# Mutating a minibinder against YbeD

The target is the proposed lipoate regulatory protein YbeD from a Candidatus Manganitrophaceae bacterium.

Target sequence: MNLDDTDQRVLFTYPCEWTYKVIGYQESAIRQAISELVTEKSFEVSFSNKSSTKKYVSLSLDLVLENEEEREAIYMALKQHPAIKMVL

Starting minibinder, 79 residues: QETLKKIIEEIFKSSIGEDDYKILKKLAKQFRKLSPSDAIEVALRNVNFDGVKKWSEEDRKDIMQLILFEFKEYIEEEE

In silico complex, binder last:
Amino acid sequence: MNLDDTDQRVLFTYPCEWTYKVIGYQESAIRQAISELVTEKSFEVSFSNKSSTKKYVSLSLDLVLENEEEREAIYMALKQHPAIKMVL
Amino acid sequence: QETLKKIIEEIFKSSIGEDDYKILKKLAKQFRKLSPSDAIEVALRNVNFDGVKKWSEEDRKDIMQLILFEFKEYIEEEE
């Protein structure tokens, strides 16, 4: 399996546009969580999809990331928030 | 590193099934210009090890179907 993932193109050129898909139970709670966690830069949040049972929704969080450290920090903050079930 | 990555992959495959995993890997590779390894890493980072164990099978399938929809949304053609 690690031969399939020969790790050639891991790095991105920053700053770069990035989209997180943020999955949770309630759209409003997810939007509030994002506003609490992403405080020092512009972002856009839009509805993306609803799960087959309609129990879960995904939102797109679009923003410009300045570096890899910022990407990881935002990812971890989103992932840990109670309103957020999964981050892509 | 390699051992931990392989363990995470096995947990993810057991949660959603190998066929769906292959589709997710393919779509993530196409969408984000990521290597197969990074695409799997991105997908697996979203698995809360303790949380995934607590999810019902229905919830796991429901969430994975949503993930697959998100990746297919960026690809017009079937795969």

All structures and effects on binding described here come from a prediction model, not from measurements at the bench.

1. Per the model, S35D/L66T/Y74A probably impairs recognition of the target. It adds a charge at loop position 35 and shrinks two hydrophobic side chains on the binder's helix 4. Neither the starting design nor the mutant docks reliably, so there are no trustworthy contacts to explain the drop. The starting design remains the parent.

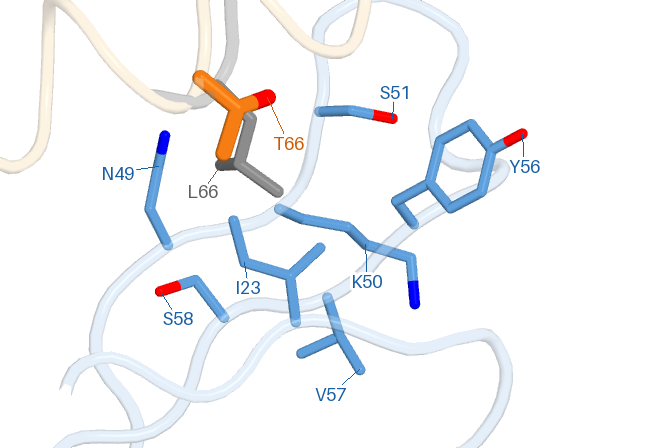
L66T near target I23, N49, K50, S51, Y56, V57 and S58, with the old side chain in gray, the new one in orange and target residues in blue. Only one of the repeated predictions is pictured each time, with dashes for its possible hydrogen bonds; the text goes by what most predictions agree on, which may be fewer bonds.

2. E73Y seems to leave predicted affinity intact. An aromatic ring replaces a carboxylate on helix 4, but the binder's placement is as uncertain as before, so we learn little about this position. The mutation is not kept.

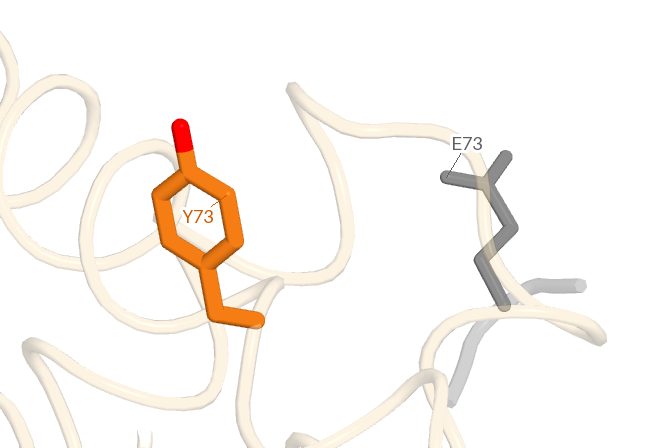
E73Y, with the old binder laid onto the new pose and no target residue close enough to draw.

3. The binder with E18T/A39K/Q65E is expected to bind more avidly than the parent. A credible complex now appears. E65, on helix 4, rests against target S52 and hydrogen-bonds to both its side chain and its backbone, a natural role for a carboxylate beside a polar loop. K39, on helix 3, only grazes target F12, and loop residue T18 makes no lasting contact. The mutations arrive together, so none can take the credit alone, and all three carry forward.

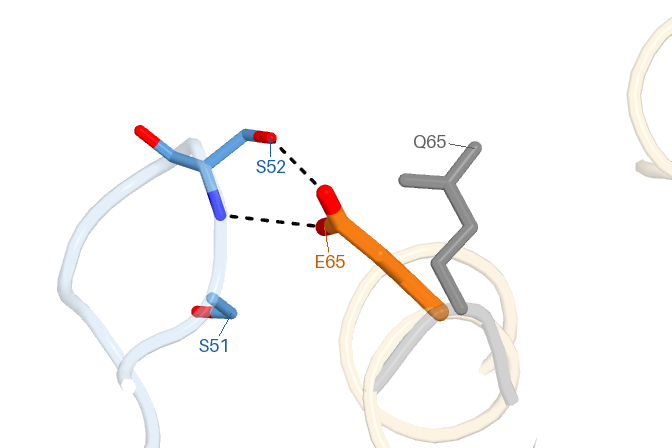
Q65E beside target S51 and S52.

4. The binder bearing E41Y performs like the parent in the prediction. On helix 3, E41 just brushes target Q8, whereas the tyrosine lies against target V10. A ring is a reasonable partner for valine, but this contact apparently adds little, and E41 stays.

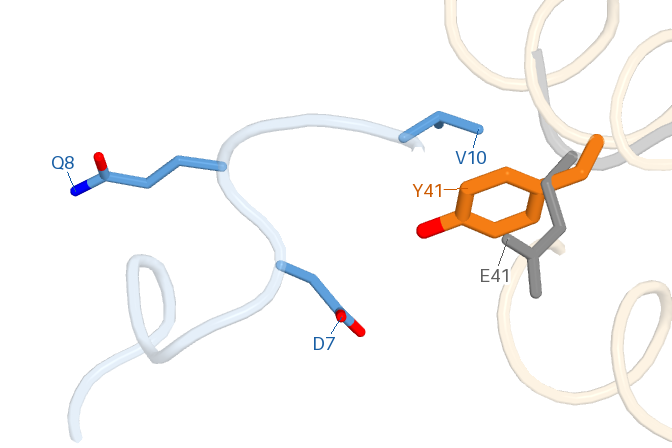
E41Y with target D7, Q8 and V10.

5. N48V leaves the design an equally good binder, by the model's estimate. The loop asparagine leans on target K79, while the valine finds no consistent partner and the pose shifts. That contact therefore looks dispensable in this parent, which is left unchanged.

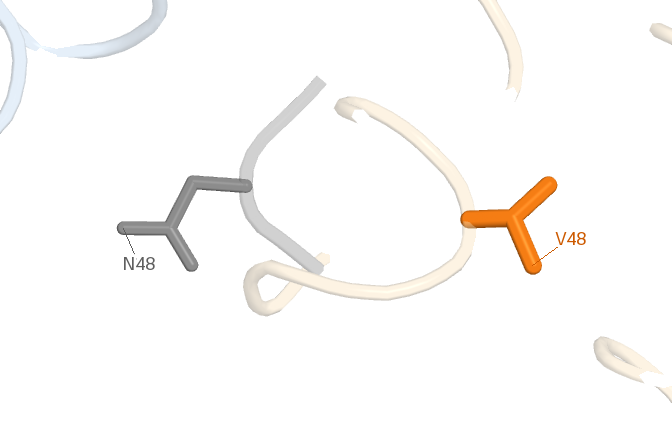
N48V, with the old binder superposed on the new pose and no target residue within drawing range.

6. With D59F introduced, predicted affinity falls. D59, on helix 4, forms a salt bridge with target K55 and both hydrogen-bonds to and packs against target Y56. Phenylalanine can supply neither the charge nor the hydrogen bond, and the model can no longer place the binder with confidence. The aspartate is probably an anchor, and it is retained.

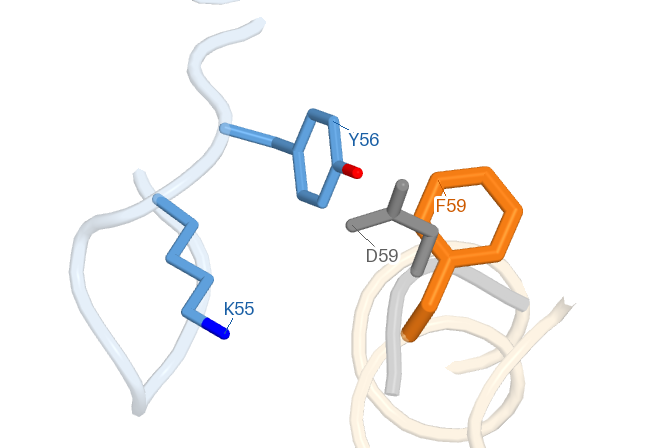
D59F next to target K55 and Y56.

7. Per the model, Y74I probably enhances recognition of the target. Neither residue at this helix 4 position touches the target consistently. Elsewhere, binder E41 settles onto target V10 and binder E70 onto target S58, while binder I67 leaves target L88. The benefit seems indirect, perhaps because a smaller side chain lets the helix seat differently. This mutant becomes the parent.

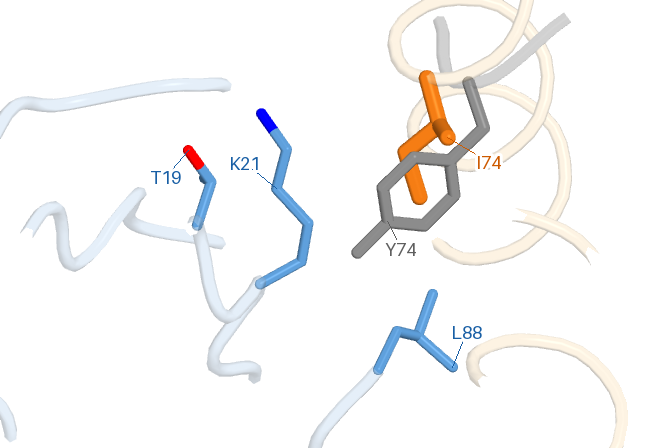
Y74I with target T19, K21 and L88.

8. D38P/E41K seems to enhance predicted affinity. Both positions are on helix 3. D38 lies against target V10 and F12; proline keeps only F12, but offers it a nonpolar ring in place of a charge. K41 packs on target V10, as the glutamate did. The binder also gains a hold on the target's N-terminal segment: R32 forms a salt bridge with target D4, L44 packs on target L3, and the R45 backbone hydrogen-bonds to target N2. Removing two acids and adding a base plausibly suits a segment rich in aspartate, although the two mutations cannot be separated. Both are kept.

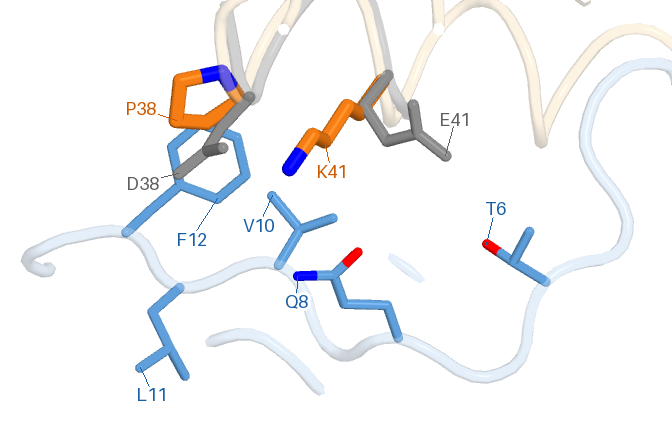
D38P/E41K alongside target T6, Q8, V10, L11 and F12.

9. The binder with E70K should bind about as avidly as the parent, according to the model. E70, on helix 4, makes a salt bridge with target K21 and hydrogen bonds to target S48 and S58. The lysine instead bonds to the backbone of target T19 and packs on target K21 and L88. Binder E73 takes over the salt bridge to target K21, which may be why the charge reversal is tolerated. Among other rearrangements, binder K39 gains packing on target F12, while binder R45 and N46 lose backbone hydrogen bonds. The parent keeps E70.

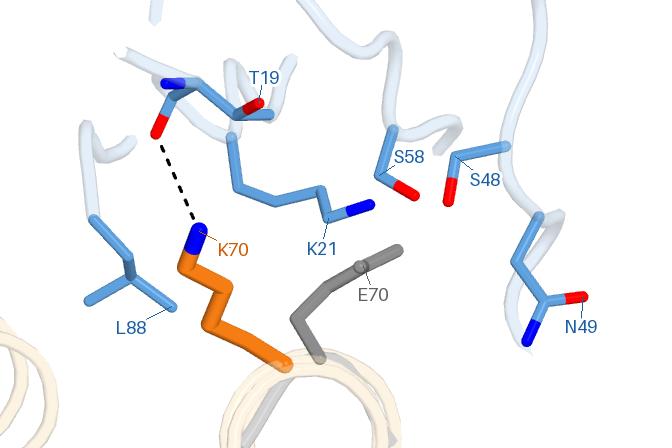
E70K among target T19, K21, S48, N49, S58 and L88.

10. The binder bearing L24F/A28F/L66Y underperforms the parent by a wide margin in the prediction. In the parent, L24 and A28 on helix 2 both pack against target L3, and L66 on helix 4 nestles among target I23, N49, K50, S51, Y56 and V57. With aromatic rings at all three positions, no dependable docking remains. Crowding of closely fitted sites is a likely cause, though we cannot say which ring is responsible. The mutant is discarded.

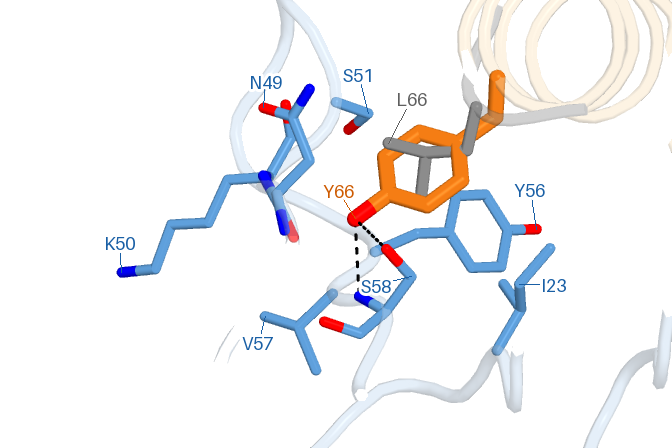
L66Y with target I23, N49, K50, S51, Y56, V57 and S58.

11. F71M leaves the design an equally good binder in the model. From helix 4, phenylalanine reaches both target L3 and L88, while methionine keeps only L88. A flexible hydrophobic side chain apparently serves as well as the ring, but with no gain, F71 stays.

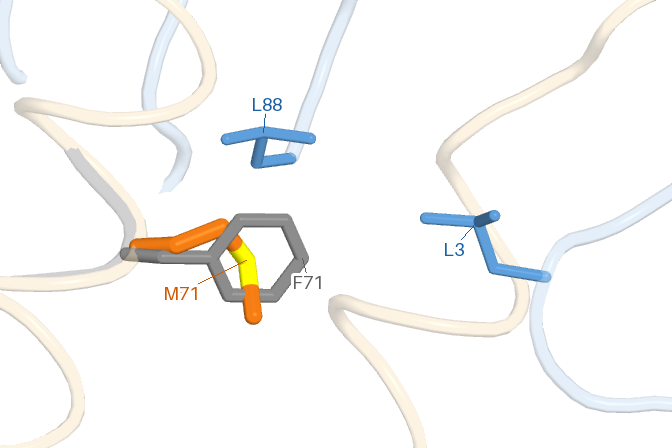
F71M with target L3 and L88.

12. With I67S introduced, predicted affinity rises sharply. On helix 4, isoleucine packs on target M86 and L88, whereas serine only skims those two and target I23. Its neighbors make new contacts, binder M64 with target M86 and binder L66 with target S58. My reading is that the branched side chain props the helix off the target's strands, and that a small one lets it settle. The gain comes even though binder E65 loses its hydrogen bond to the target S52 side chain and binder R45 approaches the like-charged target R71. This mutant is the new parent.

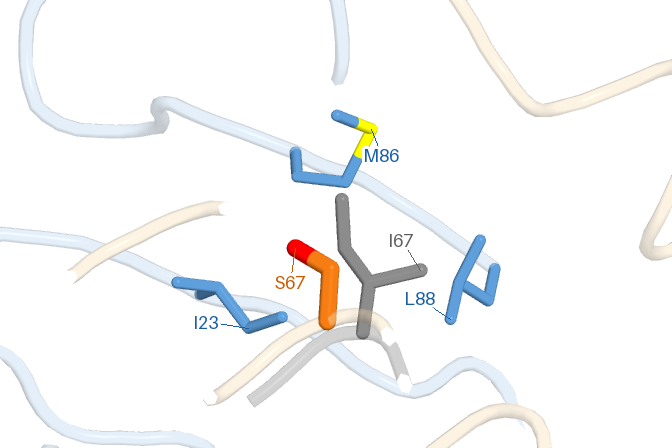
I67S facing target I23, M86 and L88.

13. Per the model, I40L/F69L probably impairs recognition of the target severely. Position 40, on helix 3, stays clear of the target, and position 69, on helix 4, packs on target N49 with either side chain. The losses lie elsewhere: binder R32 comes off target D4, and the backbone hydrogen bonds from binder R45 and V47 to target N2 and L3 disappear. New contacts from binder K39, V47 and D50 do not appear to compensate. Altered packing within the binder could be the cause, and neither mutation is kept.

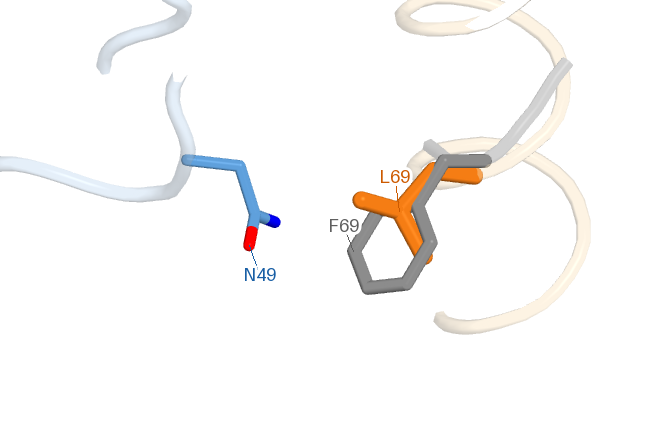
F69L next to target N49.

14. K26T/V52F seems to diminish predicted affinity. Neither position 26, on helix 2, nor loop position 52 engages the target steadily, before or after. Binder N48 loses its contacts with target N2 and K79, while binder D50 gains a salt bridge to that lysine and binder N46 packs on target L88. This suggests a rearranged loop, but the contacts do not clearly explain the decline. The parent stands.

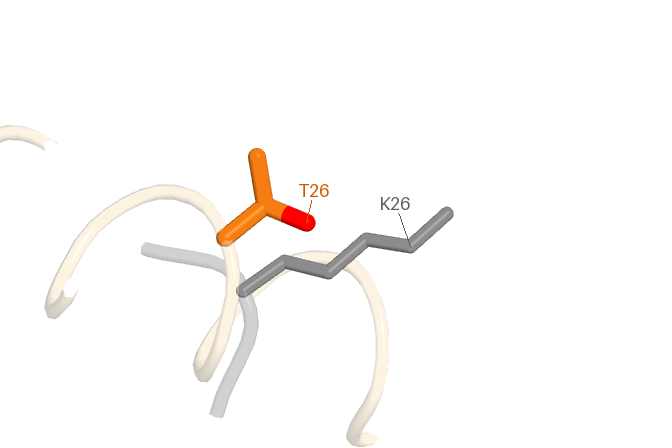
K26T, with no target residue near enough to be shown.

15. The binder with S35G is expected to bind far less avidly than the parent. Neither residue has a stable target contact from this loop between helices 2 and 3. On either side of it, however, binder R32 loses its salt bridge and packing with target D4, and binder K41 leaves target V10. Binder E65 recovers hydrogen bonds to target S52, apparently to little effect. Glycine may loosen a turn that positions both helices, so S35 is retained.

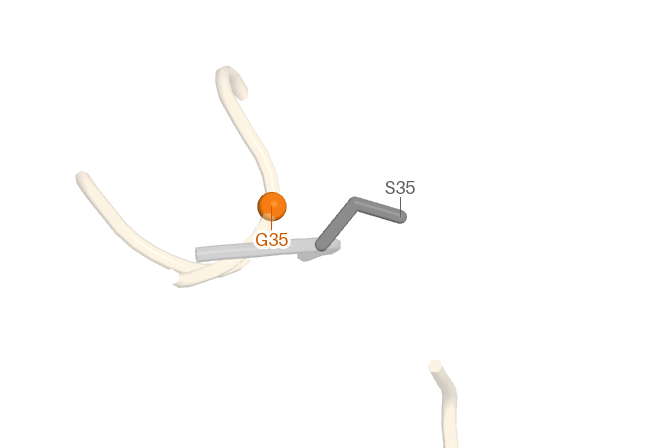
S35G, with no target residue close enough to appear.

16. The binder bearing G51K/V52F underperforms the parent in the prediction. Both loop positions now reach the target where neither did reliably before: K51 hydrogen-bonds to the backbone of target K79, and F52 packs on target M86. Binder R32 and E65 also pick up polar contacts. However, binder V47 loses its backbone pairing and packing with target L3, and binder R45 loses its bond to target N2. The bulkier loop seems to trade away the more valuable contacts, and it is not adopted. V52F is common to this mutant and mutant 14, but is never tested alone.

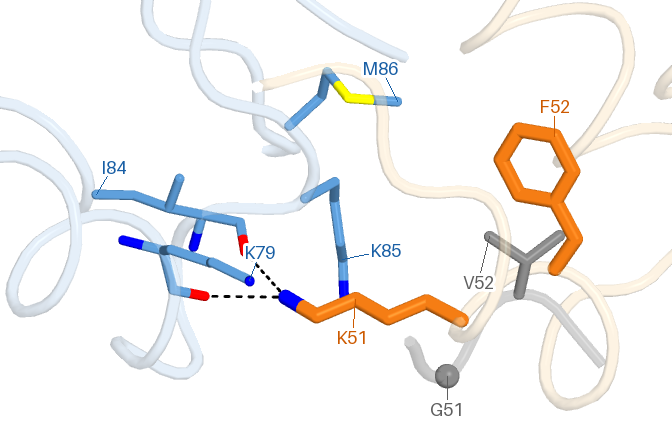
G51K/V52F near target K79, I84, K85 and M86.

17. K13G/W55Y leaves the design a much weaker binder, as modelled. Position 13, on helix 1, makes no regular target contact, and tyrosine at loop position 55 packs on target K85 as tryptophan does. Binder R32 again lets go of target D4. Binder R45 gains a salt bridge with target E72 but loses its backbone bond to target N2, and binder I63 and E65 add packing. A helix-weakening glycine or the smaller ring could be disturbing the binder's fold. Neither mutation is kept.

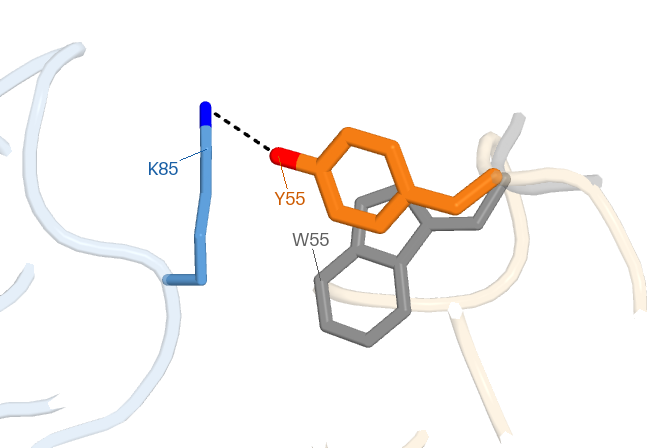
W55Y beside target K85.

The best design overall is mutant 12, which carries E18T/D38P/A39K/E41K/Q65E/I67S/Y74I. It has a confidently modelled interface and is predicted to bind far better than the starting design.

Final sequence: QETLKKIIEEIFKSSIGTDDYKILKKLAKQFRKLSPSPKIKVALRNVNFDGVKKWSEEDRKDIMELSLFEFKEIIEEEE

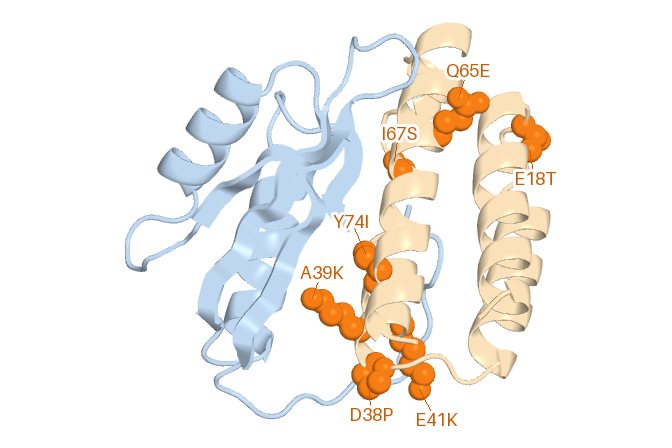
The final complex, with the target in pale blue, the binder in pale orange and the side chains that differ from the start as orange spheres.

The predictions favor a binder that holds the target's N-terminal segment while laying a helix across its strands. At the N-terminus, they favor backbone pairing of binder V47 and F49 with target L3 and M1, and a nonpolar cradle for target L3 that includes binder I11, A28 and L44. Basic side chains, here binder R32 and K25, meet target D4 and D5. Nearby, target V10, F12 and W18 take nonpolar packing from binder P38, V42 and the stems of K39 and K41.

Along helix 4, the model favors an aspartate at 59 for target K55 and Y56, and it places binder D62 among the hydrogen-bonding groups of target S51 to T53. Leucine fits at 66, and a small residue at 67 gives the largest predicted gain from a single mutation. Position 71 accepts phenylalanine or methionine against target L88, and isoleucine is preferred to tyrosine at 74. Target K21 pairs with an acid at either 70 or 73.

The predictions disfavor an aromatic at 59, rings at 24, 28 and 66 together, a bulkier loop at 51 and 52, and glycine at 35. Positions away from the interface are not automatically safe to mutate, and new contacts seem a poor exchange for the grip on target N2, L3 and D4.